# Designing a minibinder against single-stranded DNA-binding protein

Single-stranded DNA-binding protein coats and protects DNA that has been unwound. The site here centred on a β-strand near its N-terminus and the sheet around it.

Target sequence: MALNKVMIIGRLGADPEMRYTANGSAVTEFRVAAGETYTDRGGQRQERTEWFRVVVYERLAEICAQHLTKGRQVYVEGRLQTRSWDGQDGQKHYMTEVIARTVEFLGSARDGGTSDSFDAGAPVGADGAGDIEPDDLPF

Starting binder, 84 residues: GGLVIVDVELRNGRLTVRVRSDEDSRRARAFARLAVEILLAEAARAPDGESHIRLVFPADLSDETFRRVQRIMRRHLREARRRQ

Backbone model:
């Protein structure tokens, strides 16, 4: 079995958007910016940002939609998946997404820096963050 | 600052490590070592397959974030080794 894993540290560019599939499963999408300003050889400040579309399913989707906001720093781990479809113009279109298995909320966000780690396959109860990280989140 | 990308690939028994950064970063090397160990541990279960880890992060990570991500990667390594 081949391993195809991507690990991204970045910040949300906007609040997440949640929807439901035909089967009733939650899906949350958000974009993560990874990048910084830098100085080129001419001494000019430049900005280099790579954007990732992140897709999260089921319980993890609900958690992300409830607790992530624009500007929050996250660690995202998942696999790359390319979708294709026929456009209205009859041409084939492609989109590459990160299907997240883990999203960890890192510190220094506007809302006080929740530092939880969540797994797409793990059950999440009221004690998801554990006792050592006081947090006003319900889990 | 800037964007740091670490690519680790195992293909046909050949290991390749690439780091794209404006500077030779101690943090990028630390992440690369962990990624290599994780990939080799996982590849032991599928020797004929291709394996790839890509890590993307800003060059100016805080020490707290750097340590946090190292802990996450070490957990992955422990899990991969248990499955062997």
């Amino acid at each position: 079995m081949a391993l195809n894993k991507v690990m991204i540290i970045g910040r949300l560019g906007a609040d997440p958007e949640m929807r439901y599939t035909a089967n009733g499963s939650a899906v949350t999408e958000f974009r993560v910016a990874a990048g910084e300003t830098y100085t080129d050889r001419g001494g000019q400040r430049q900005e280099r940002t790579e954007w990732f579309r992140v897709v999260v399913y089921e319980r993890l989707a609900e958690i992300c939609a409830q607790h992530l906001t624009k500007g929050r720093q996250v660690y995202v781990e998942g696999r790359l998946q390319t979708r294709s479809w026929d456009g209205q113009d009859g041409q084939k279109h492609y989109m590459t997404e990160v299907i997240a298995r883990t999203v960890e909320f890192l510190g220094s966000a506007r809302d006080g820096g929740t530092s939880d780690s969540f797994d797409a396959g793990a059950p999440v109860g009221a004690d998801g963050a554990g006792d050592i990280e006081p947090d006003d989140l319900p889990f | 600052g800037g964007l740091v990308i670490v690519d680790v690939e195992l293909r046909n028994g050949r290991l390749t490590v690439r780091v794209r950064s404006d500077e030779d970063s101690r943090r990028a090397r630390a992440f690369a070592r962990l990624a290599v160990e994780i990939l080799l541990a996982e590849a032991a279960r599928a020797p004929d397959g291709e394996s790839h880890i890509r890590l993307v992060f800003p060059a100016d990570l805080s020490d707290e974030t750097f340590r946090r991500v190292q802990r996450i990667m070490r957990r992955h390594l422990r899990e991969a080794r248990r499955r062997q």

All structures were computed, and every change in binding reflects a model's assessment of the interface, not a measurement.

The binder's third strand paired with target Leu3 through Ile9 by backbone hydrogen bonds, while its second helix lay across target Tyr75 and Glu104. Each design was made from, and compared with, the best so far, called the parent sequence. Residues below belong to the binder unless marked as the target's.

## The paired strand and its surroundings

With Leu39His in the first helix and Ala59Glu in a loop, predicted affinity fell sharply. Leu39 had only grazed target Leu3, and neither new residue made a steady contact. Contacts with target Met1 and Val6 disappeared elsewhere, but the cause of so large a drop was unclear.

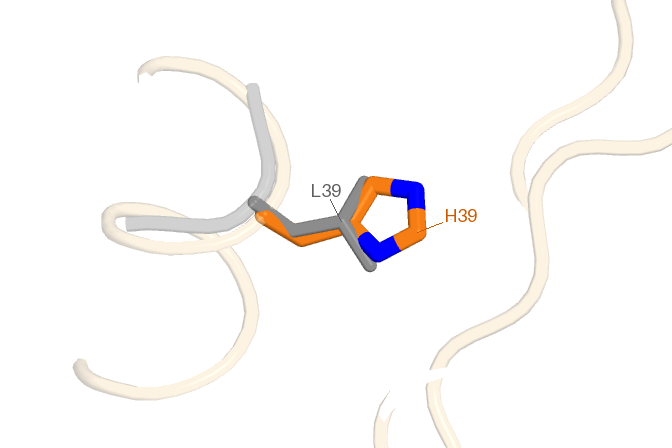
Leu39His, with no target residue close enough to draw; close-ups show old side chains in gray, new ones in orange and target residues in blue. In every panel, a dashed line is a polar contact in that particular model; the discussion ignores those that don't recur across predictions.

Pro58Ile in the third strand and Val69Tyr in the second helix were predicted to destabilize the complex greatly. Both original residues had touched target Ile9, and Val69 also met target Tyr75. The variant could not be placed reliably, perhaps because larger side chains crowded this hydrophobic patch.

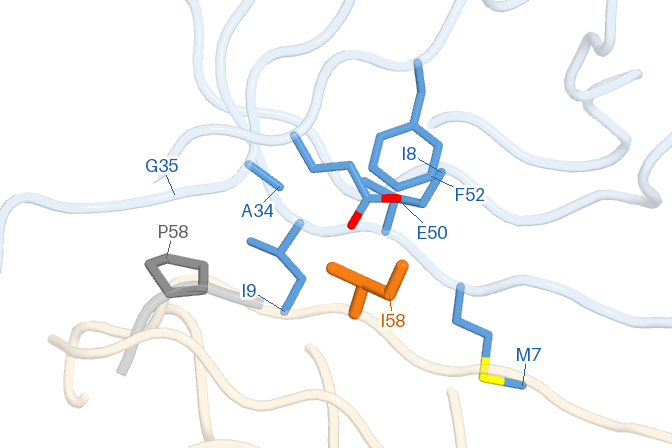
Pro58Ile near target Ile9, Ala34 and Phe52.

A design combining Ala46Phe, in a loop, with Glu64Arg, in the second helix, was predicted to bind more tightly and became the parent sequence. Phe46 offered target Met1 more nonpolar surface than alanine had, while position 64 made no steady contact either way. The binder repositioned and Ile53 reached target Lys5. Neither substitution was tested alone.

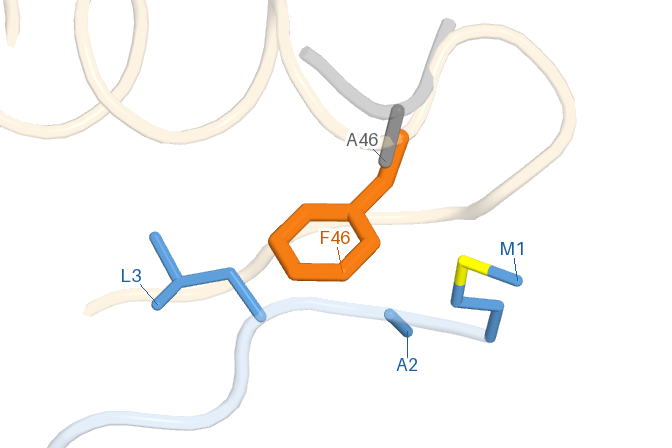
Ala46Phe beside target Met1, Ala2 and Leu3.

Phe31Leu in the first helix and Phe57Arg in the third strand gave what was expected to be a much weaker binder. Both rings had rested against target Ile9. Leu31 lost that contact, and Arg57 kept it but brought charge to a nonpolar spot. Glu42's salt bridge to target Lys5 also broke.

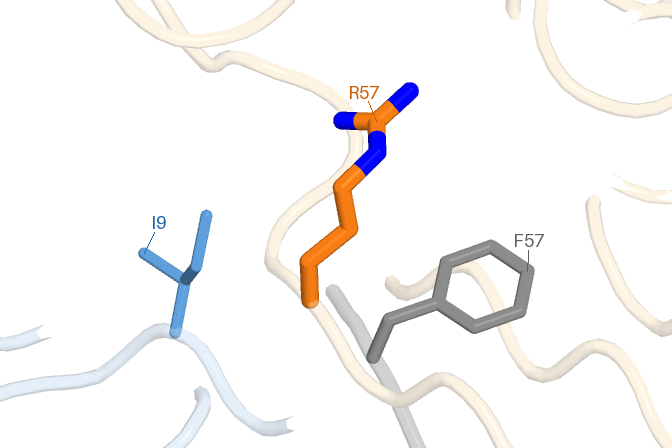
Phe57Arg next to target Ile9.

## The two helices

Predicted affinity dropped steeply with Arg33Gln and Glu42Asp, both in the first helix. Position 33 stayed clear of the target, and Asp42 retained both the contact with target Leu3 and the salt bridge to target Lys5. The shorter acid may have drawn the binder into its altered position, though the contacts offered no clear explanation.

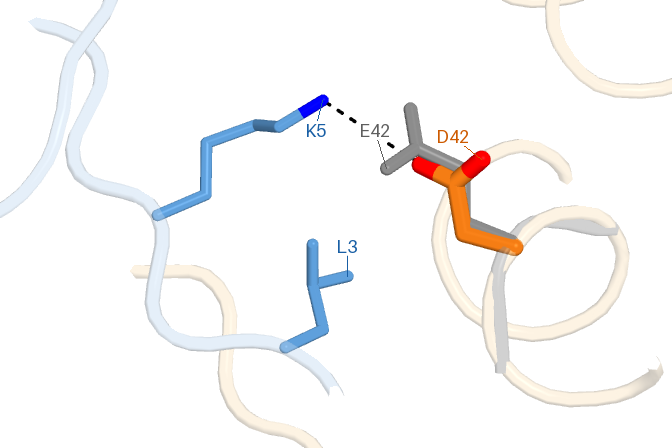
Glu42Asp with target Leu3 and Lys5.

Leu34Ile and Arg68Tyr, one in each helix, left predicted affinity essentially unchanged, so the parent sequence stayed. Position 34 had no steady partner. Tyr68 still leaned against target Leu106 but could not replace arginine's salt bridge to target Glu104, suggesting that this bridge was dispensable.

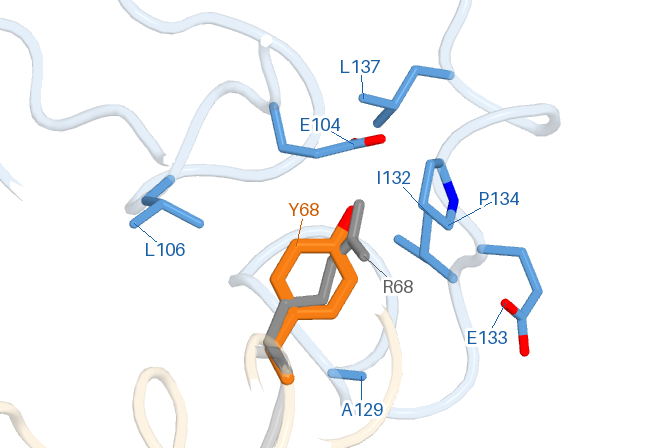
Arg68Tyr near target Glu104 and Leu106.

## Around target Ile9 and the helix flanks

Val56Leu and Pro58Leu, both in the third strand, were predicted to weaken binding severely. Leu56 preserved the backbone bonds to target Met7 and Ile9 and the contact with target Phe52. Position 58, however, traded target Ile9 for Gly35. As with Pro58Ile, the compact proline ring may have fitted better than a branched chain.

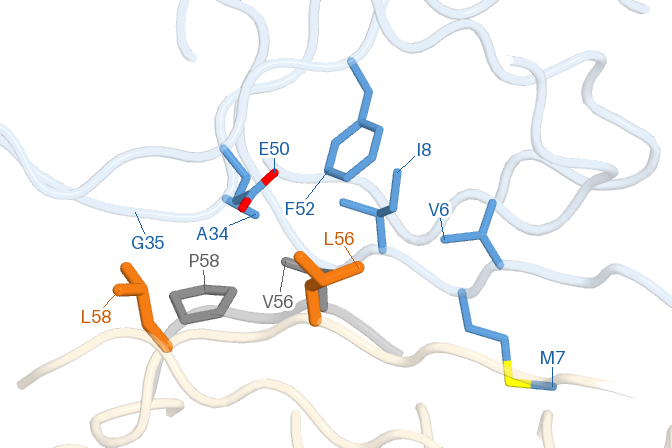
Val56Leu and Pro58Leu near target Met7, Gly35 and Phe52.

The first-helix pair Arg33Pro and Leu34Glu was expected to bind about as well as the parent sequence, which was retained. Neither position held a steady target contact before or after, which may explain why even a helix-disrupting proline was tolerated. Elsewhere, Phe31 left target Ile9 and Asp22 met target Arg48.

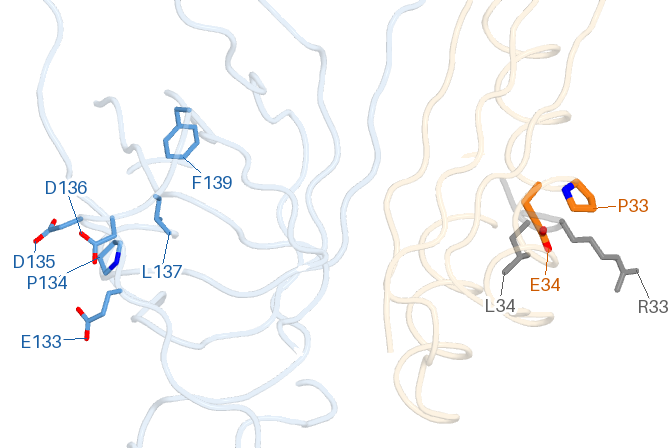
Arg33Pro and Leu34Glu with the target's tail, including Glu133, Asp135 and Phe139.

Phe57Lys in the third strand, together with Arg75Tyr in the second helix, cut predicted affinity drastically. Phe57 had covered target Ile9, while Arg75 had formed a salt bridge with target Glu104 and a hydrogen bond to the backbone of target Pro123. No dependable arrangement emerged, possibly because charge was added at a nonpolar site and removed opposite an acid.

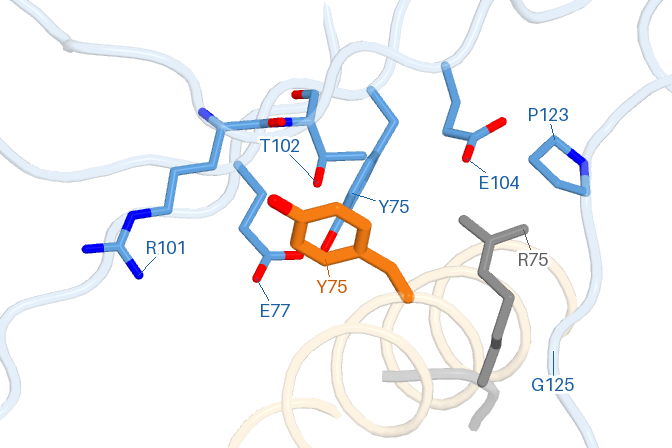
Arg75Tyr near target Tyr75, Glu104 and Pro123.

Introducing Glu42Tyr in the first helix and Thr65Phe in the second was predicted to be strongly destabilizing. Glu42 had engaged target Leu3 and Lys5, and Thr65 had hydrogen-bonded to target Gln73. The variant's placement was uncertain, but tyrosine lacks the charge for that salt bridge, and phenylalanine's ring cannot supply that hydrogen bond.

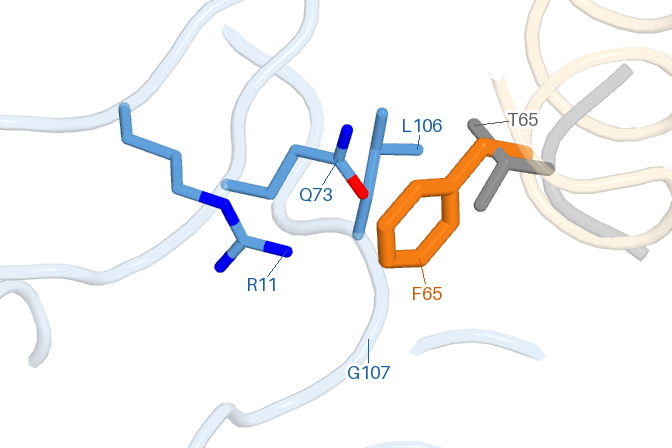
Thr65Phe near target Gln73 and Leu106.

## Along the target's N-terminal strand and its neighbours

Ile53Thr in the third strand and Arg75His in the second helix were predicted to make the design bind more weakly. Thr53 kept target Lys5 and Met7 but lost target Leu3, and it put a hydroxyl beside nonpolar methionine. His75, shorter and mostly uncharged, gave up arginine's links to target Glu104 and Pro123. Either could have been responsible.

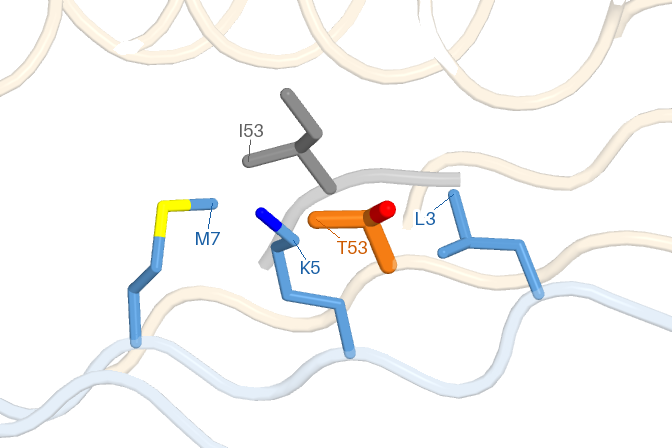
Ile53Thr facing target Leu3, Lys5 and Met7.

Gly1Asp at the N-terminus and Ala32Ile in the first helix brought a large fall in predicted affinity. Position 1 went from brushing target Glu36 to brushing target Tyr38 and Arg48, and position 32 had no steady partner. The harm seemed indirect: the binder moved, losing the contacts of Phe31, Glu42 and Ile53 with target Ile9, Lys5 and Met7, respectively.

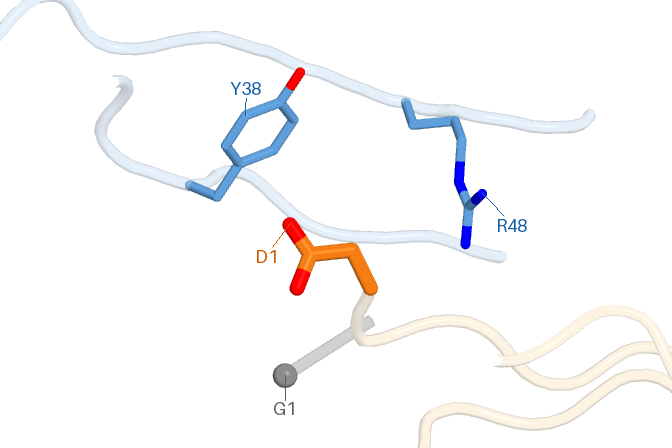
Gly1Asp near target Tyr38 and Arg48.

A far weaker binder was expected from Arg54Ile in the third strand plus Ile72Asn in the second helix. Ile54 maintained the backbone bonds to target Lys5 and Met7 but no longer touched target Val6. Asn72 replaced close packing against target Tyr75 and Glu104 with a hydrogen bond to the latter, plausibly a poor exchange for nonpolar cover over an aromatic ring.

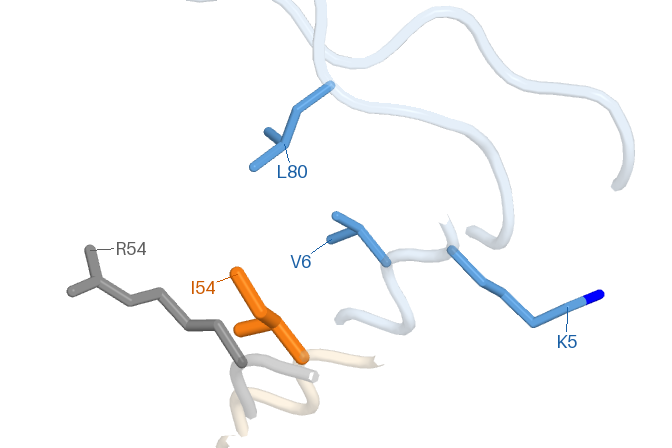
Arg54Ile near target Lys5, Val6 and Leu80.

Leu3Tyr in the first strand and Phe57Trp in the third lowered predicted affinity substantially. Tyr3 kept its contact with target Ala34, reached target Gly35 and hydrogen-bonded to the backbone of target Ala33. Trp57 still met target Ile9, but Phe31 no longer did. The extra bulk may have displaced the binder despite the added contacts.

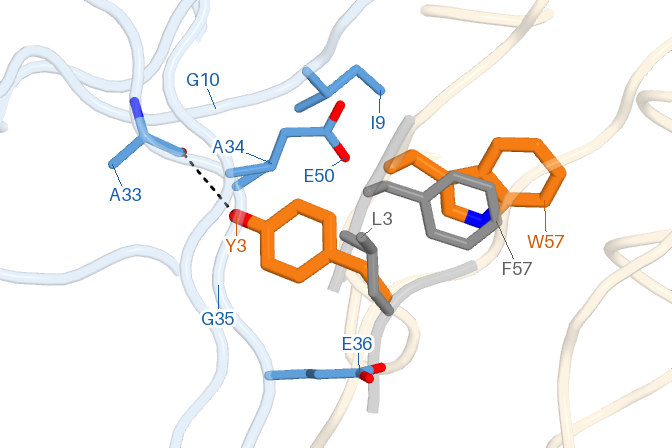
Leu3Tyr and Phe57Trp around target Ile9, Ala33, Ala34 and Gly35.

With Ala32Arg in the first helix and Ser51Gln in the third strand, the complex was predicted to be much less stable. Arg32 found no steady partner, and Gln51 touched target Leu3 as serine had. Glu50 gained a backbone bond to target Leu3, while Glu42's salt bridge broke. Both enlargements of Ala32 accompanied large losses, hinting at limited room there.

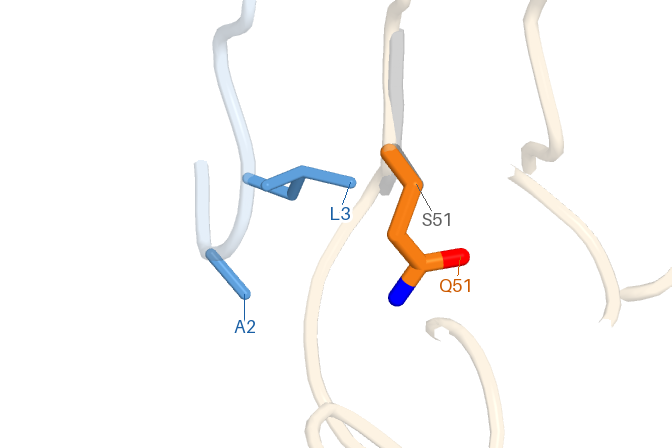
Ser51Gln beside target Ala2 and Leu3.

Glu42Arg in the first helix and Arg54Asn in the third strand were predicted to bind far more weakly. Asn54 preserved arginine's backbone bonds and its contact with target Val6. Arg42 still touched target Leu3 but replaced the acidic partner of target Lys5 with a potentially repulsive charge. Ile53 also lost target Lys5 and Met7.

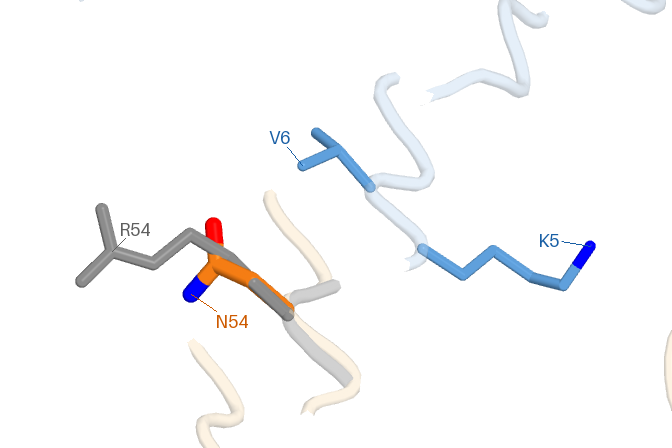
Arg54Asn beside target Lys5 and Val6.

Predicted affinity rose with the third-strand pair Ile53Leu and Leu55Met, and this design became the parent sequence. Both positions stayed against target Met7, and Leu53 also kept target Lys5. Like Thr53, it lost target Leu3, but it remained nonpolar, and Leu39 now covered that target residue. Leu3 also reached target Gly35. Reshaped hydrophobic packing may have seated the binder better, though the individual contributions were unresolved.

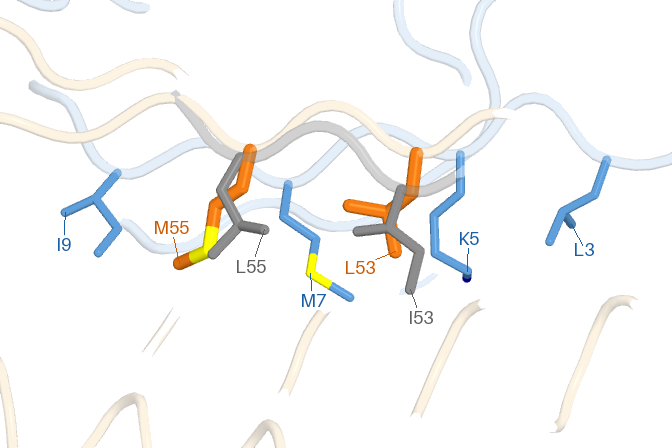
Ile53Leu and Leu55Met along target Leu3, Lys5, Met7 and Ile9.

Ile38Tyr in the first helix and His76Glu in the second made no appreciable difference to predicted affinity and were not kept. Tyr38 retained isoleucine's contacts with target Lys5 and Met7 and added a hydrogen bond to target Arg101. His76 had only skimmed target Glu77 and Arg101, whereas Glu76 hydrogen-bonded to target Tyr75 but pressed against the like-charged target Glu77. Glu42's salt bridge was also lost, so gains and costs may have cancelled.

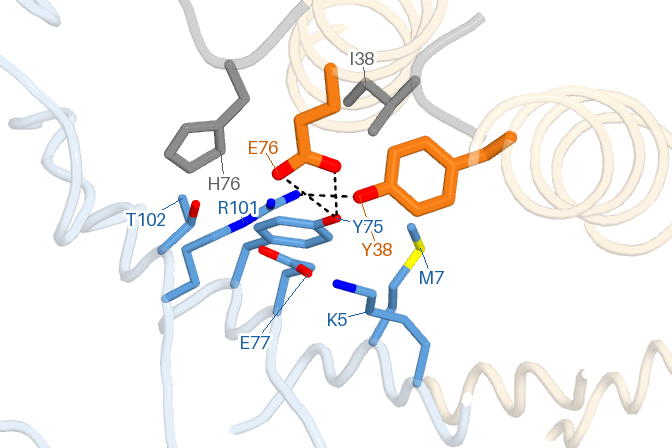
Ile38Tyr and His76Glu near target Lys5, Met7, Tyr75, Glu77 and Arg101.

## What this target wants

The best design carried Ala46Phe, Ile53Leu, Leu55Met and Glu64Arg. It had a confidently modelled interface and was predicted to bind more tightly than the starting binder.

Final sequence: GGLVIVDVELRNGRLTVRVRSDEDSRRARAFARLAVEILLAEAARFPDGESHLRMVFPADLSDRTFRRVQRIMRRHLREARRRQ

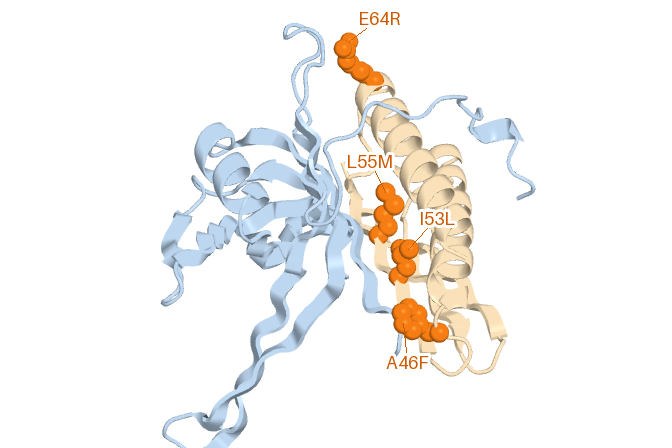
The final complex, with the target in pale blue, the binder in pale orange and side chains that differ from the start as orange spheres.

Because substitutions came in pairs, preferences at single positions remained inferences. The predictions favored a strand paired to the target through the backbones of His52, Arg54 and Val56, surrounded by well-fitted nonpolar side chains. Leu53, Met55 and Ile38 covered target Met7, while Phe57, Pro58, Leu61 and Val69 gathered around target Ile9. Ile72 lay against target Tyr75, and Phe46 sat at the target's N-terminus, finally against Ala2.

At the margins, the predictions favored glutamate at position 42 opposite target Lys5 and arginine at position 75 opposite target Glu104. Positions 33, 34 and 68 appeared more forgiving. Designs fared poorly when they placed charge or extra bulk around target Ile9, made positions 53 or 72 polar, enlarged Ala32 or replaced Glu42.